# Fitting a helical minibinder to an rRNA methylase domain

A protein surface that mixes hydrophobic side chains, exposed backbone and positive charge poses several chemical problems at once. A binder must cover the nonpolar patches, replace the hydrogen bonds that the backbone made with water, and accommodate the charges. Here that surface belonged to a ribosomal RNA adenine methylase transferase N-terminal domain-containing protein from Pseudomonadota.

Target sequence: MALQEFGLFISSWLRSPMQVGAVTPSSDALARAMAREIDSKEEGVIVELGPGTGAVTRALLHHGIAAERLLLVERDPHFCHLLHGRFPDVRVLQGDASKLGKLLKDAGVPKVSAVVSSLPLLSLGISLQREILRESFRILDGDGGSFIQFTYGLGSPVHPVLQRRLGLTGQPVARVLWNIPPAVVWRYGKA

The binder was an 84-residue miniprotein that met the target with two helices and the loop between them.

Starting design: NAGLRAKIARLFRELLSTYLQIKIVEAQMAHFQRQLASNQFTEQDRGEIRARLRMLQRELDGAKAEFAALSAEYDRTVRELAAS

Backbone model:
Amino acid sequence: MALQEFGLFISSWLRSPMQVGAVTPSSDALARAMAREIDSKEEGVIVELGPGTGAVTRALLHHGIAAERLLLVERDPHFCHLLHGRFPDVRVLQGDASKLGKLLKDAGVPKVSAVVSSLPLLSLGISLQREILRESFRILDGDGGSFIQFTYGLGSPVHPVLQRRLGLTGQPVARVLWNIPPAVVWRYGKA
Amino acid sequence: NAGLRAKIARLFRELLSTYLQIKIVEAQMAHFQRQLASNQFTEQDRGEIRARLRMLQRELDGAKAEFAALSAEYDRTVRELAAS
Repeated sequence: MALQEFGLFISSWLRSPMQVGAVTPSSDALARAMAREIDSKEEGVIVELGPGTGAVTRALLHHGIAAERLLLVERDPHFCHLLHGRFPDVRVLQGDASKLGKLLKDAGVPKVSAVVSSLPLLSLGISLQREILRESFRILDGDGGSFIQFTYGLGSPVHPVLQRRLGLTGQPVARVLWNIPPAVVWRYGKA
Repeated sequence: NAGLRAKIARLFRELLSTYLQIKIVEAQMAHFQRQLASNQFTEQDRGEIRARLRMLQRELDGAKAEFAALSAEYDRTVRELAAS
């Protein structure tokens, strides 16, 4: 069966294969792998970017993260409404991840120990990706904070030019083979 | 034949996974190629983008080879089931 024939067969299930890779909700296995990168006993707020339907949010709570530690940043008002219903004890901010500093200041958030992202960074324009990364590392207070991101590819989910210019070091920390497609969890920090 | 049907289902899941990987890598490569066509990057930046594109090309070639191998095994297994 040729690759093109397989693509035609699958197209009736998917509106766009690239949209599946960019916006597909995380699986339970991927969500648990993301959550395991967070120390449940460490203090500080955990900011989740682009939680969507809340699969990673649920995994964070099951991992033992107290609901008052979670702060969800979601641009889509439909997902904000859904998340409020599913997680009534978790704070949800409707907002733009490129404006995290202002969003968190306005919300009175003091210390952020980690940022967990499901955003499709490499699919974003480079300026937007830069602002999201810059803002994320600004709120992480410089030392010891981590940016946790997944990707469906084998390479880094962060643009190589931005990684160099922002002084980021990243490494893969988990491979989720049962995800379709396979996913990799990456951890980034400042050099 | 329950064994052959189970193998066909497994191979189909592997084909779908590999297909999606191919499409994701192709989209990433197209994105980087458009960046190289722009004026927004220094020569050092362009070197880094080209290095990433070389890595993505290797990943794409490997995924396409895996898809071809899975497709051949899928077709053989379907024929075996039909003959049983």

All structures and outcomes described here were computed, by predicting each complex and assessing its interface, and none was measured. Each variant was made from the incumbent, the best design up to that point, and compared with it.

## 1. F41I

In the binder's loop, F41 rested against target residues I126 and V161. Changing it to isoleucine lowered the predicted affinity, and the starting design remained the incumbent.

The variant could not be placed reliably on the target, so its contacts were unknown. Isoleucine is hydrophobic too, but it is shorter and branches near the backbone, and it may have failed to span the patch that the ring covered.

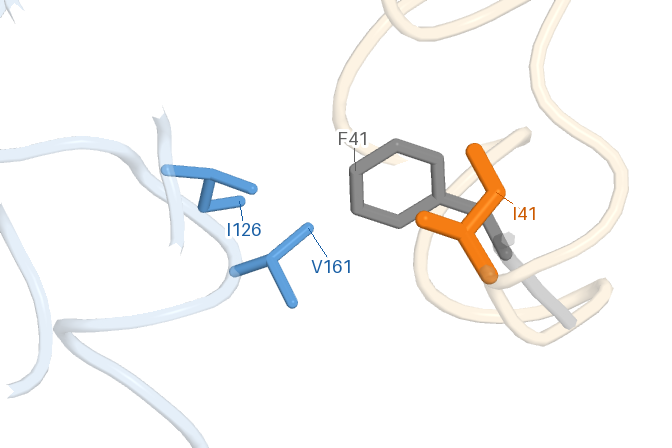
F41I laid onto the incumbent's pose, with the old side chain in gray, the new one in orange and target residues I126 and V161 in blue. These views use one predicted model apiece and draw its polar contacts as dashes; the description keeps to bonds found in a majority of the models.

## 2. H31I+D45Y

H31, on binder helix 1, hydrogen-bonded to the backbone of target L122. D45, on helix 2, touched target V161 and formed salt bridges with R164 and R165. With isoleucine and tyrosine in their places, the variant ranked lower and was dropped.

No dependable binding geometry emerged. Isoleucine has no side-chain hydrogen-bonding group and tyrosine has no negative charge, so either mutation could have been responsible.

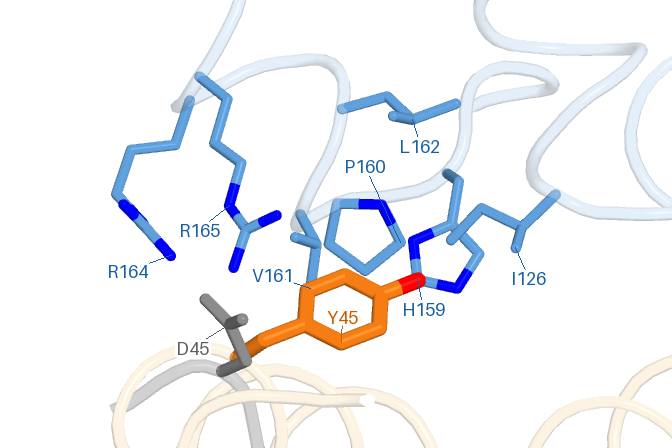
D45Y laid onto the incumbent's pose, near target V161, R164 and R165.

## 3. E48D

E48, on binder helix 2, lay against target R164 and formed a salt bridge with it. Aspartate offered the same charge on a side chain one carbon shorter. By the model, this variant was more likely to bind, and it became the incumbent.

D48 kept both interactions with R164 and also touched target P160. Elsewhere, binder I24 gained packing against target P181, and binder S71 against target M1. The shorter acid may have let the helices settle more closely while preserving the charge pair.

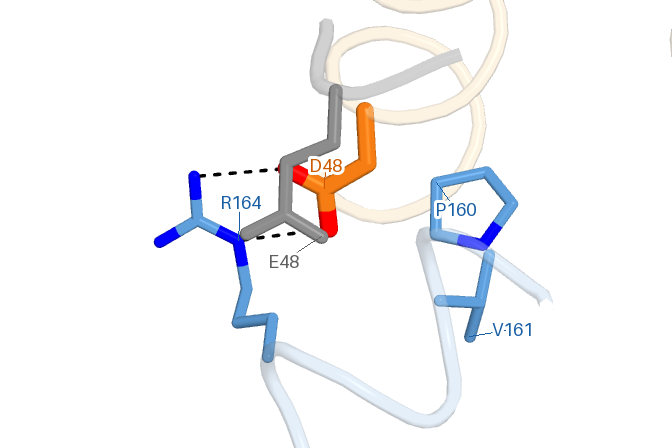
E48D beside target P160, V161 and R164.

## 4. F32W+D75S

F32, on binder helix 1, packed against target H159 and P160, while D75, far along helix 2, hydrogen-bonded to the backbone of target M1. When they became tryptophan and serine, predicted affinity fell sharply, and the incumbent stayed.

The model found no convincing placement for the variant. Tryptophan may have been too bulky for its niche, or serine too short to reach M1, and the paired change could not separate these possibilities.

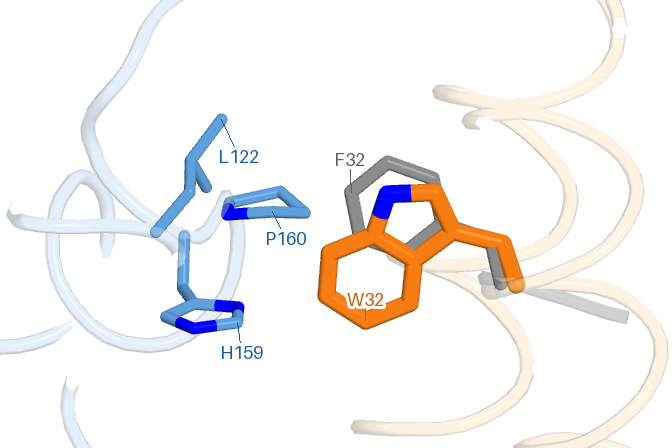
F32W with target L122, H159 and P160.

## 5. D75E

Binder D75, the hydrogen-bond partner of the target's M1 backbone, was now lengthened to glutamate on its own. The variant ranked about level with the incumbent and was not carried forward.

E75 kept the hydrogen bond and added packing against M1. Binder R13 also gained a hydrogen bond to the backbone of target W178 and contact with I180. These additions brought no clear benefit, a reminder that extra contacts need not make a better interface.

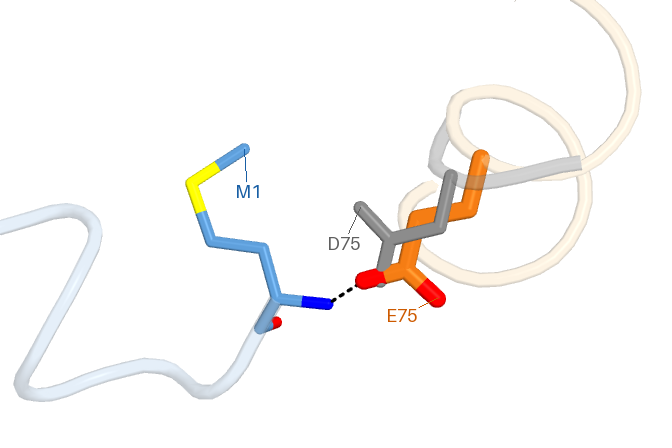
D75E next to target M1.

## 6. F32L+D48E

Leucine replaced binder F32, which lay against target H159 and P160. Binder D48, which touched target P160 and paired with R164, returned to glutamate. The model judged this variant less likely to bind, so neither mutation was kept.

Its position on the target was uncertain. Undoing the favorable E48D mutation probably contributed, which left the cost of losing the aromatic ring unresolved.

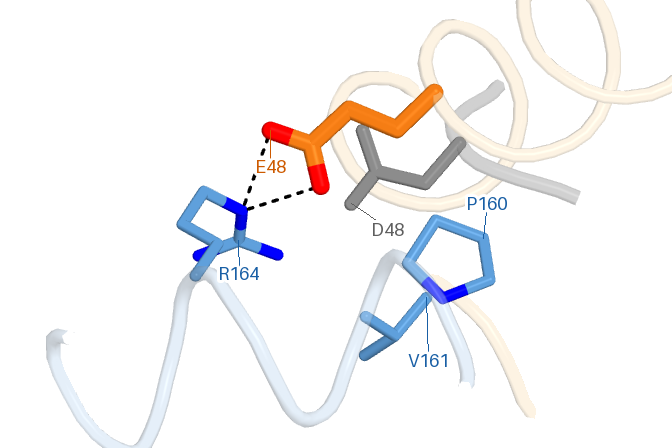
D48E beside target P160, V161 and R164.

## 7. Q28K

Q28, on binder helix 1, only grazed target L122, T151 and Y152. With lysine there, the design ranked far lower, and the incumbent was retained.

The prediction gave no trustworthy complex to inspect. One possibility is that the position was partly enclosed, so that a neutral amide fitted where a longer, charged side chain could not. Light contact did not mean that a position was free to vary.

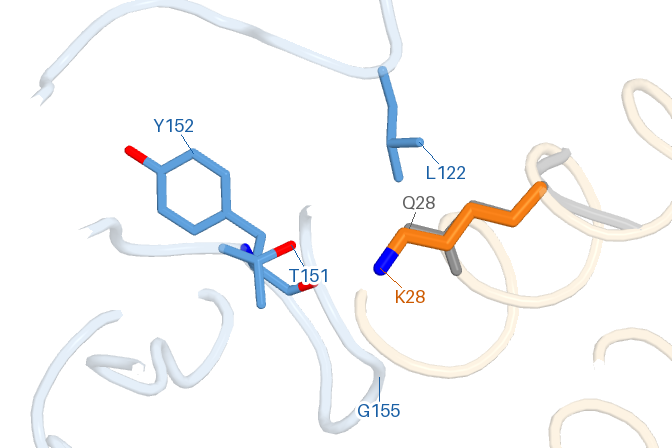
Q28K laid onto the incumbent's pose, among target L122, T151, Y152 and G155.

## 8. F67T+Y74L

On binder helix 2, F67 covered target L3 and F6, and Y74 touched target M1. Exchanging these rings for threonine and leucine left predicted affinity about unchanged, and the incumbent stood.

Neither new side chain held a steady contact. On binder helix 1, F12, L15 and Y19 lost their packing against target F9, F6 and L3, respectively, while L20 gained contact with target L14. Either the lost packing near the target's N terminus contributed little, or the new contact offset it.

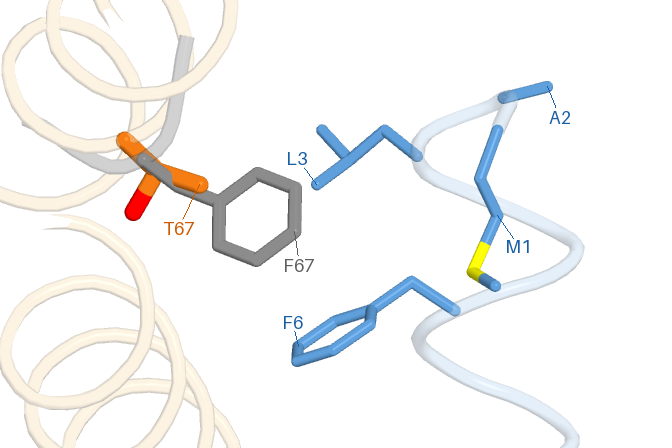
F67T near target M1, A2, L3 and F6.

## 9. Q40E+D45W

Q40, in the binder's loop, brushed target I126, and binder D45 touched target V161 while pairing with R165. Glutamate and tryptophan at these positions made the design far less likely to bind, by the model, and it was set aside.

No well-defined complex was predicted. Replacing a small, charge-paired acid with a large ring was a plausible cause, although the new charge at position 40 could also have mattered.

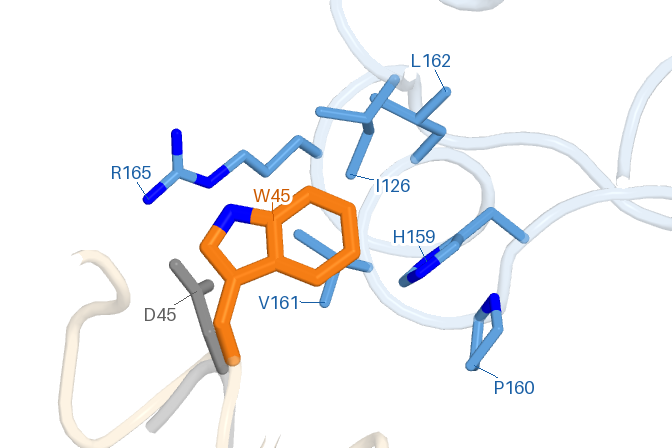
D45W laid onto the incumbent's pose, near target I126, V161 and R165.

## 10. Y19H+Q21H

Two residues on binder helix 1 became histidine: Y19, which packed against target L3, F6 and G7, and Q21, which scarcely reached target L154. Predicted affinity rose sharply, and this variant, still carrying E48D, became the incumbent.

H19 kept F6 and G7 but gave up L3, while H21 packed against target L154 and P182. Nearby, binder S17 gained a hydrogen bond to the backbone of target N179 and contact with I180. A ring at position 21 may have filled space between these target loops, but neither histidine was tested alone, so the credit belonged to the pair.

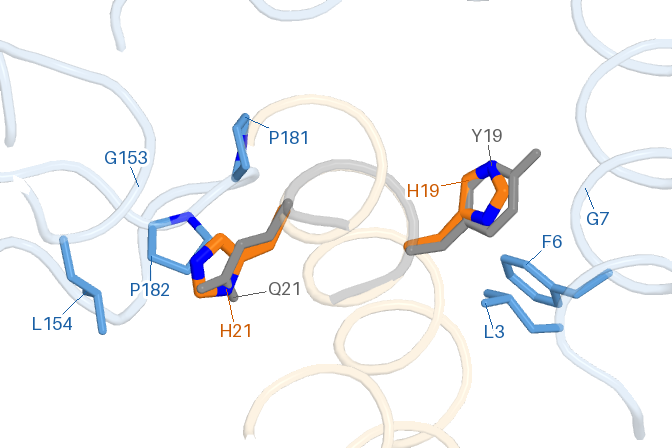
Y19H+Q21H with target L3, F6, G7, L154 and P182.

## 11. F32S+E59I

Serine replaced binder F32, the ring against target H159 and P160. Isoleucine replaced E59 on helix 2, which touched target L154 and hydrogen-bonded to its backbone. The variant ranked far below the incumbent and was discarded.

The model could not settle on a binding arrangement. The loss of nonpolar surface, of a hydrogen-bond acceptor, or of both could have explained the fall.

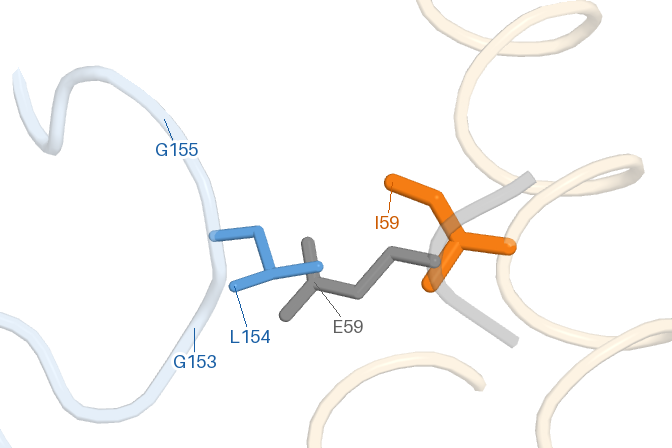
E59I beside target G153, L154 and G155.

## 12. R52W

R52, on binder helix 2, hydrogen-bonded to the backbone of target S156 and V158 and lay against P160. With tryptophan in its place, predicted affinity fell steeply, so arginine stayed.

The new contacts could not be assigned with confidence. Arginine can donate hydrogen bonds to several backbone carbonyls from the end of a flexible chain, an arrangement that a rigid indole ring probably could not reproduce.

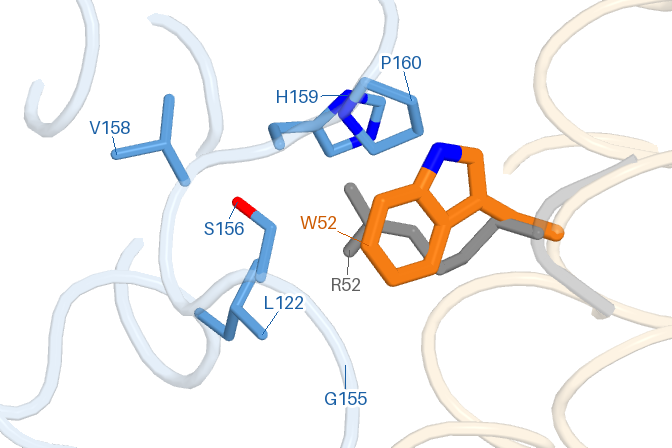
R52W with target S156, V158, H159 and P160.

## 13. I49R+F67L

On binder helix 2, I49 sat against target H159 and V161, and F67 against target L3 and F6. They became arginine and leucine. By the model, the result was much less likely to bind, and the incumbent held.

No reliable docking was obtained. Because F67 had been replaced at no clear cost in variant 8, suspicion fell mainly on putting a long, charged side chain into the packing site of I49, though that mutation was not isolated.

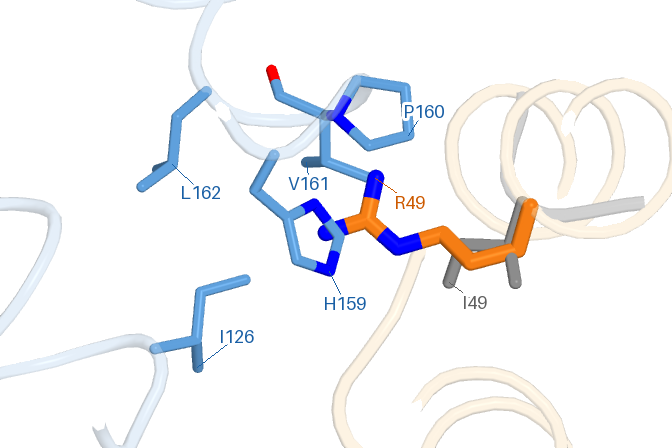
I49R laid onto the incumbent's pose, near target H159, P160 and V161.

## 14. K64R+Y74V

In the incumbent, K64 and Y74 on helix 2 touched target L3 and M1, respectively. Substituting arginine and valine made no appreciable difference to the ranking, and the mutations were not adopted.

Neither new residue stayed in contact with the target. As in variant 8, this stretch of helix 2 appeared to contribute little through its packing.

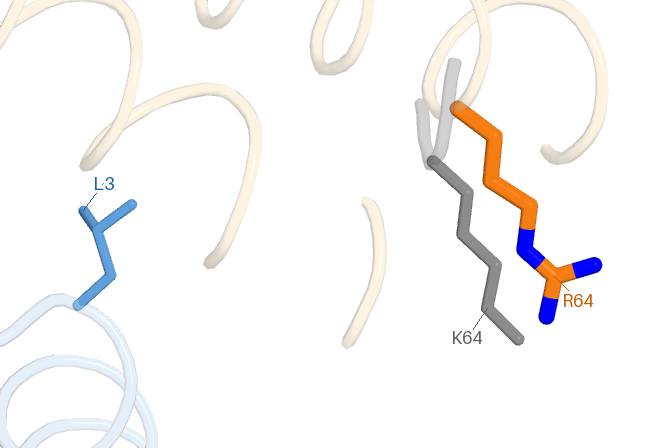
K64R near target L3.

## 15. D45M

Binder D45, which touched target V161 and formed a salt bridge with R165, was changed to methionine with no accompanying mutation. The variant ranked far lower, and aspartate was retained.

M45 still packed against V161, but the salt bridge was gone, and binder Q44 lost contact with target R164. Packing alone seemed unable to substitute for the negative charge, a reading consistent with the tyrosine and tryptophan variants at this position.

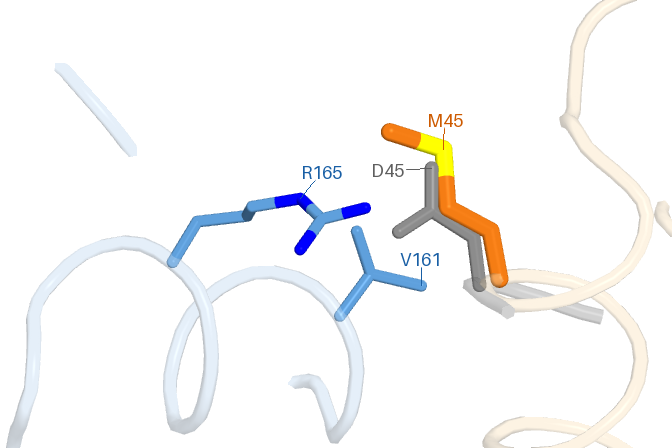
D45M beside target V161 and R165.

## 16. F12L+H31M

On binder helix 1, F12 packed against target F6 and F9, and H31 hydrogen-bonded to the backbone of target L122. With leucine and methionine at these positions, predicted affinity rose, and the variant became the incumbent.

L12 kept contact with F9 only, and M31 traded the hydrogen bond for packing against L122. Flexible methionine may have reached that leucine in a way that the branched isoleucine of variant 2 could not. Both variants carried another mutation, however, so the source of the gain remained uncertain.

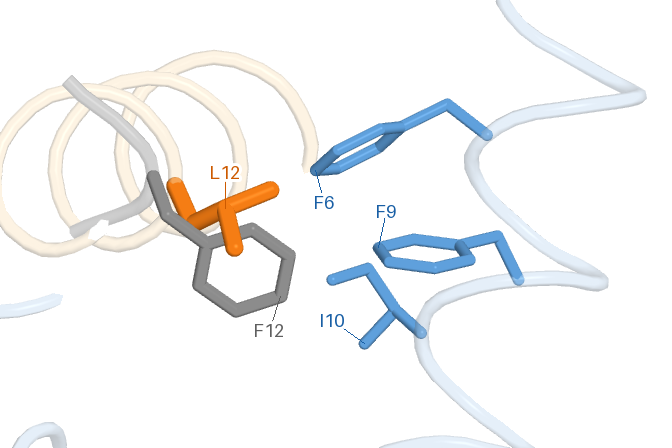
F12L with target F6, F9 and I10.

## The best design and what the target wanted

Variant 16 was the best overall. It carried F12L+Y19H+Q21H+H31M+E48D, ranked far higher than the starting design, and had a confidently predicted interface.

Final design: NAGLRAKIARLLRELLSTHLHIKIVEAQMAMFQRQLASNQFTEQDRGDIRARLRMLQRELDGAKAEFAALSAEYDRTVRELAAS

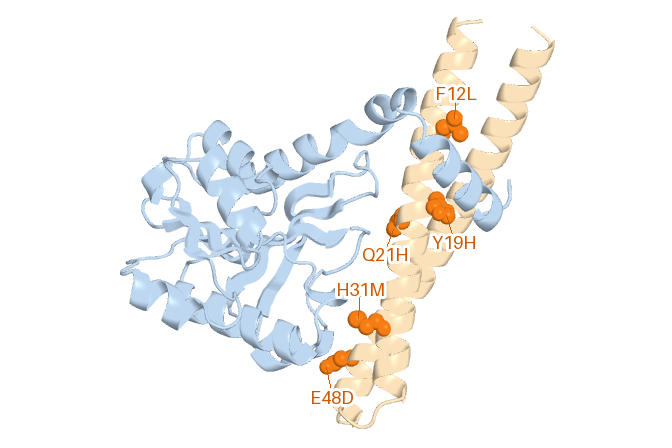
The whole final complex, with the target in pale blue, the binder in pale orange and the side chains that differ from the start as orange spheres.

The predictions favored short acids at binder positions 45 and 48, facing target R164 and R165, and an arginine at 52 to hydrogen-bond with the backbone of target S156 and V158. They also favored an aromatic ring at 41, over target I126 and V161. Single mutations supported each of these choices. Paired mutations suggested, less firmly, keeping nonpolar F32 and I49 around target H159, and E59 beside the backbone of target L154.

Along binder helix 1, the model preferred histidines at 19 and 21 together, reaching target F6, L154 and P182. It also preferred leucine at 12 together with methionine at 31, against target F9 and L122. Binder positions 64, 67, 74 and 75, near the target's N terminus, each accepted a substitution with little predicted effect.

The predictions argued against removing the charge at binder position 45, exchanging R52 for a bulky ring, shrinking F41, or introducing a positive side chain at 28 and probably at 49.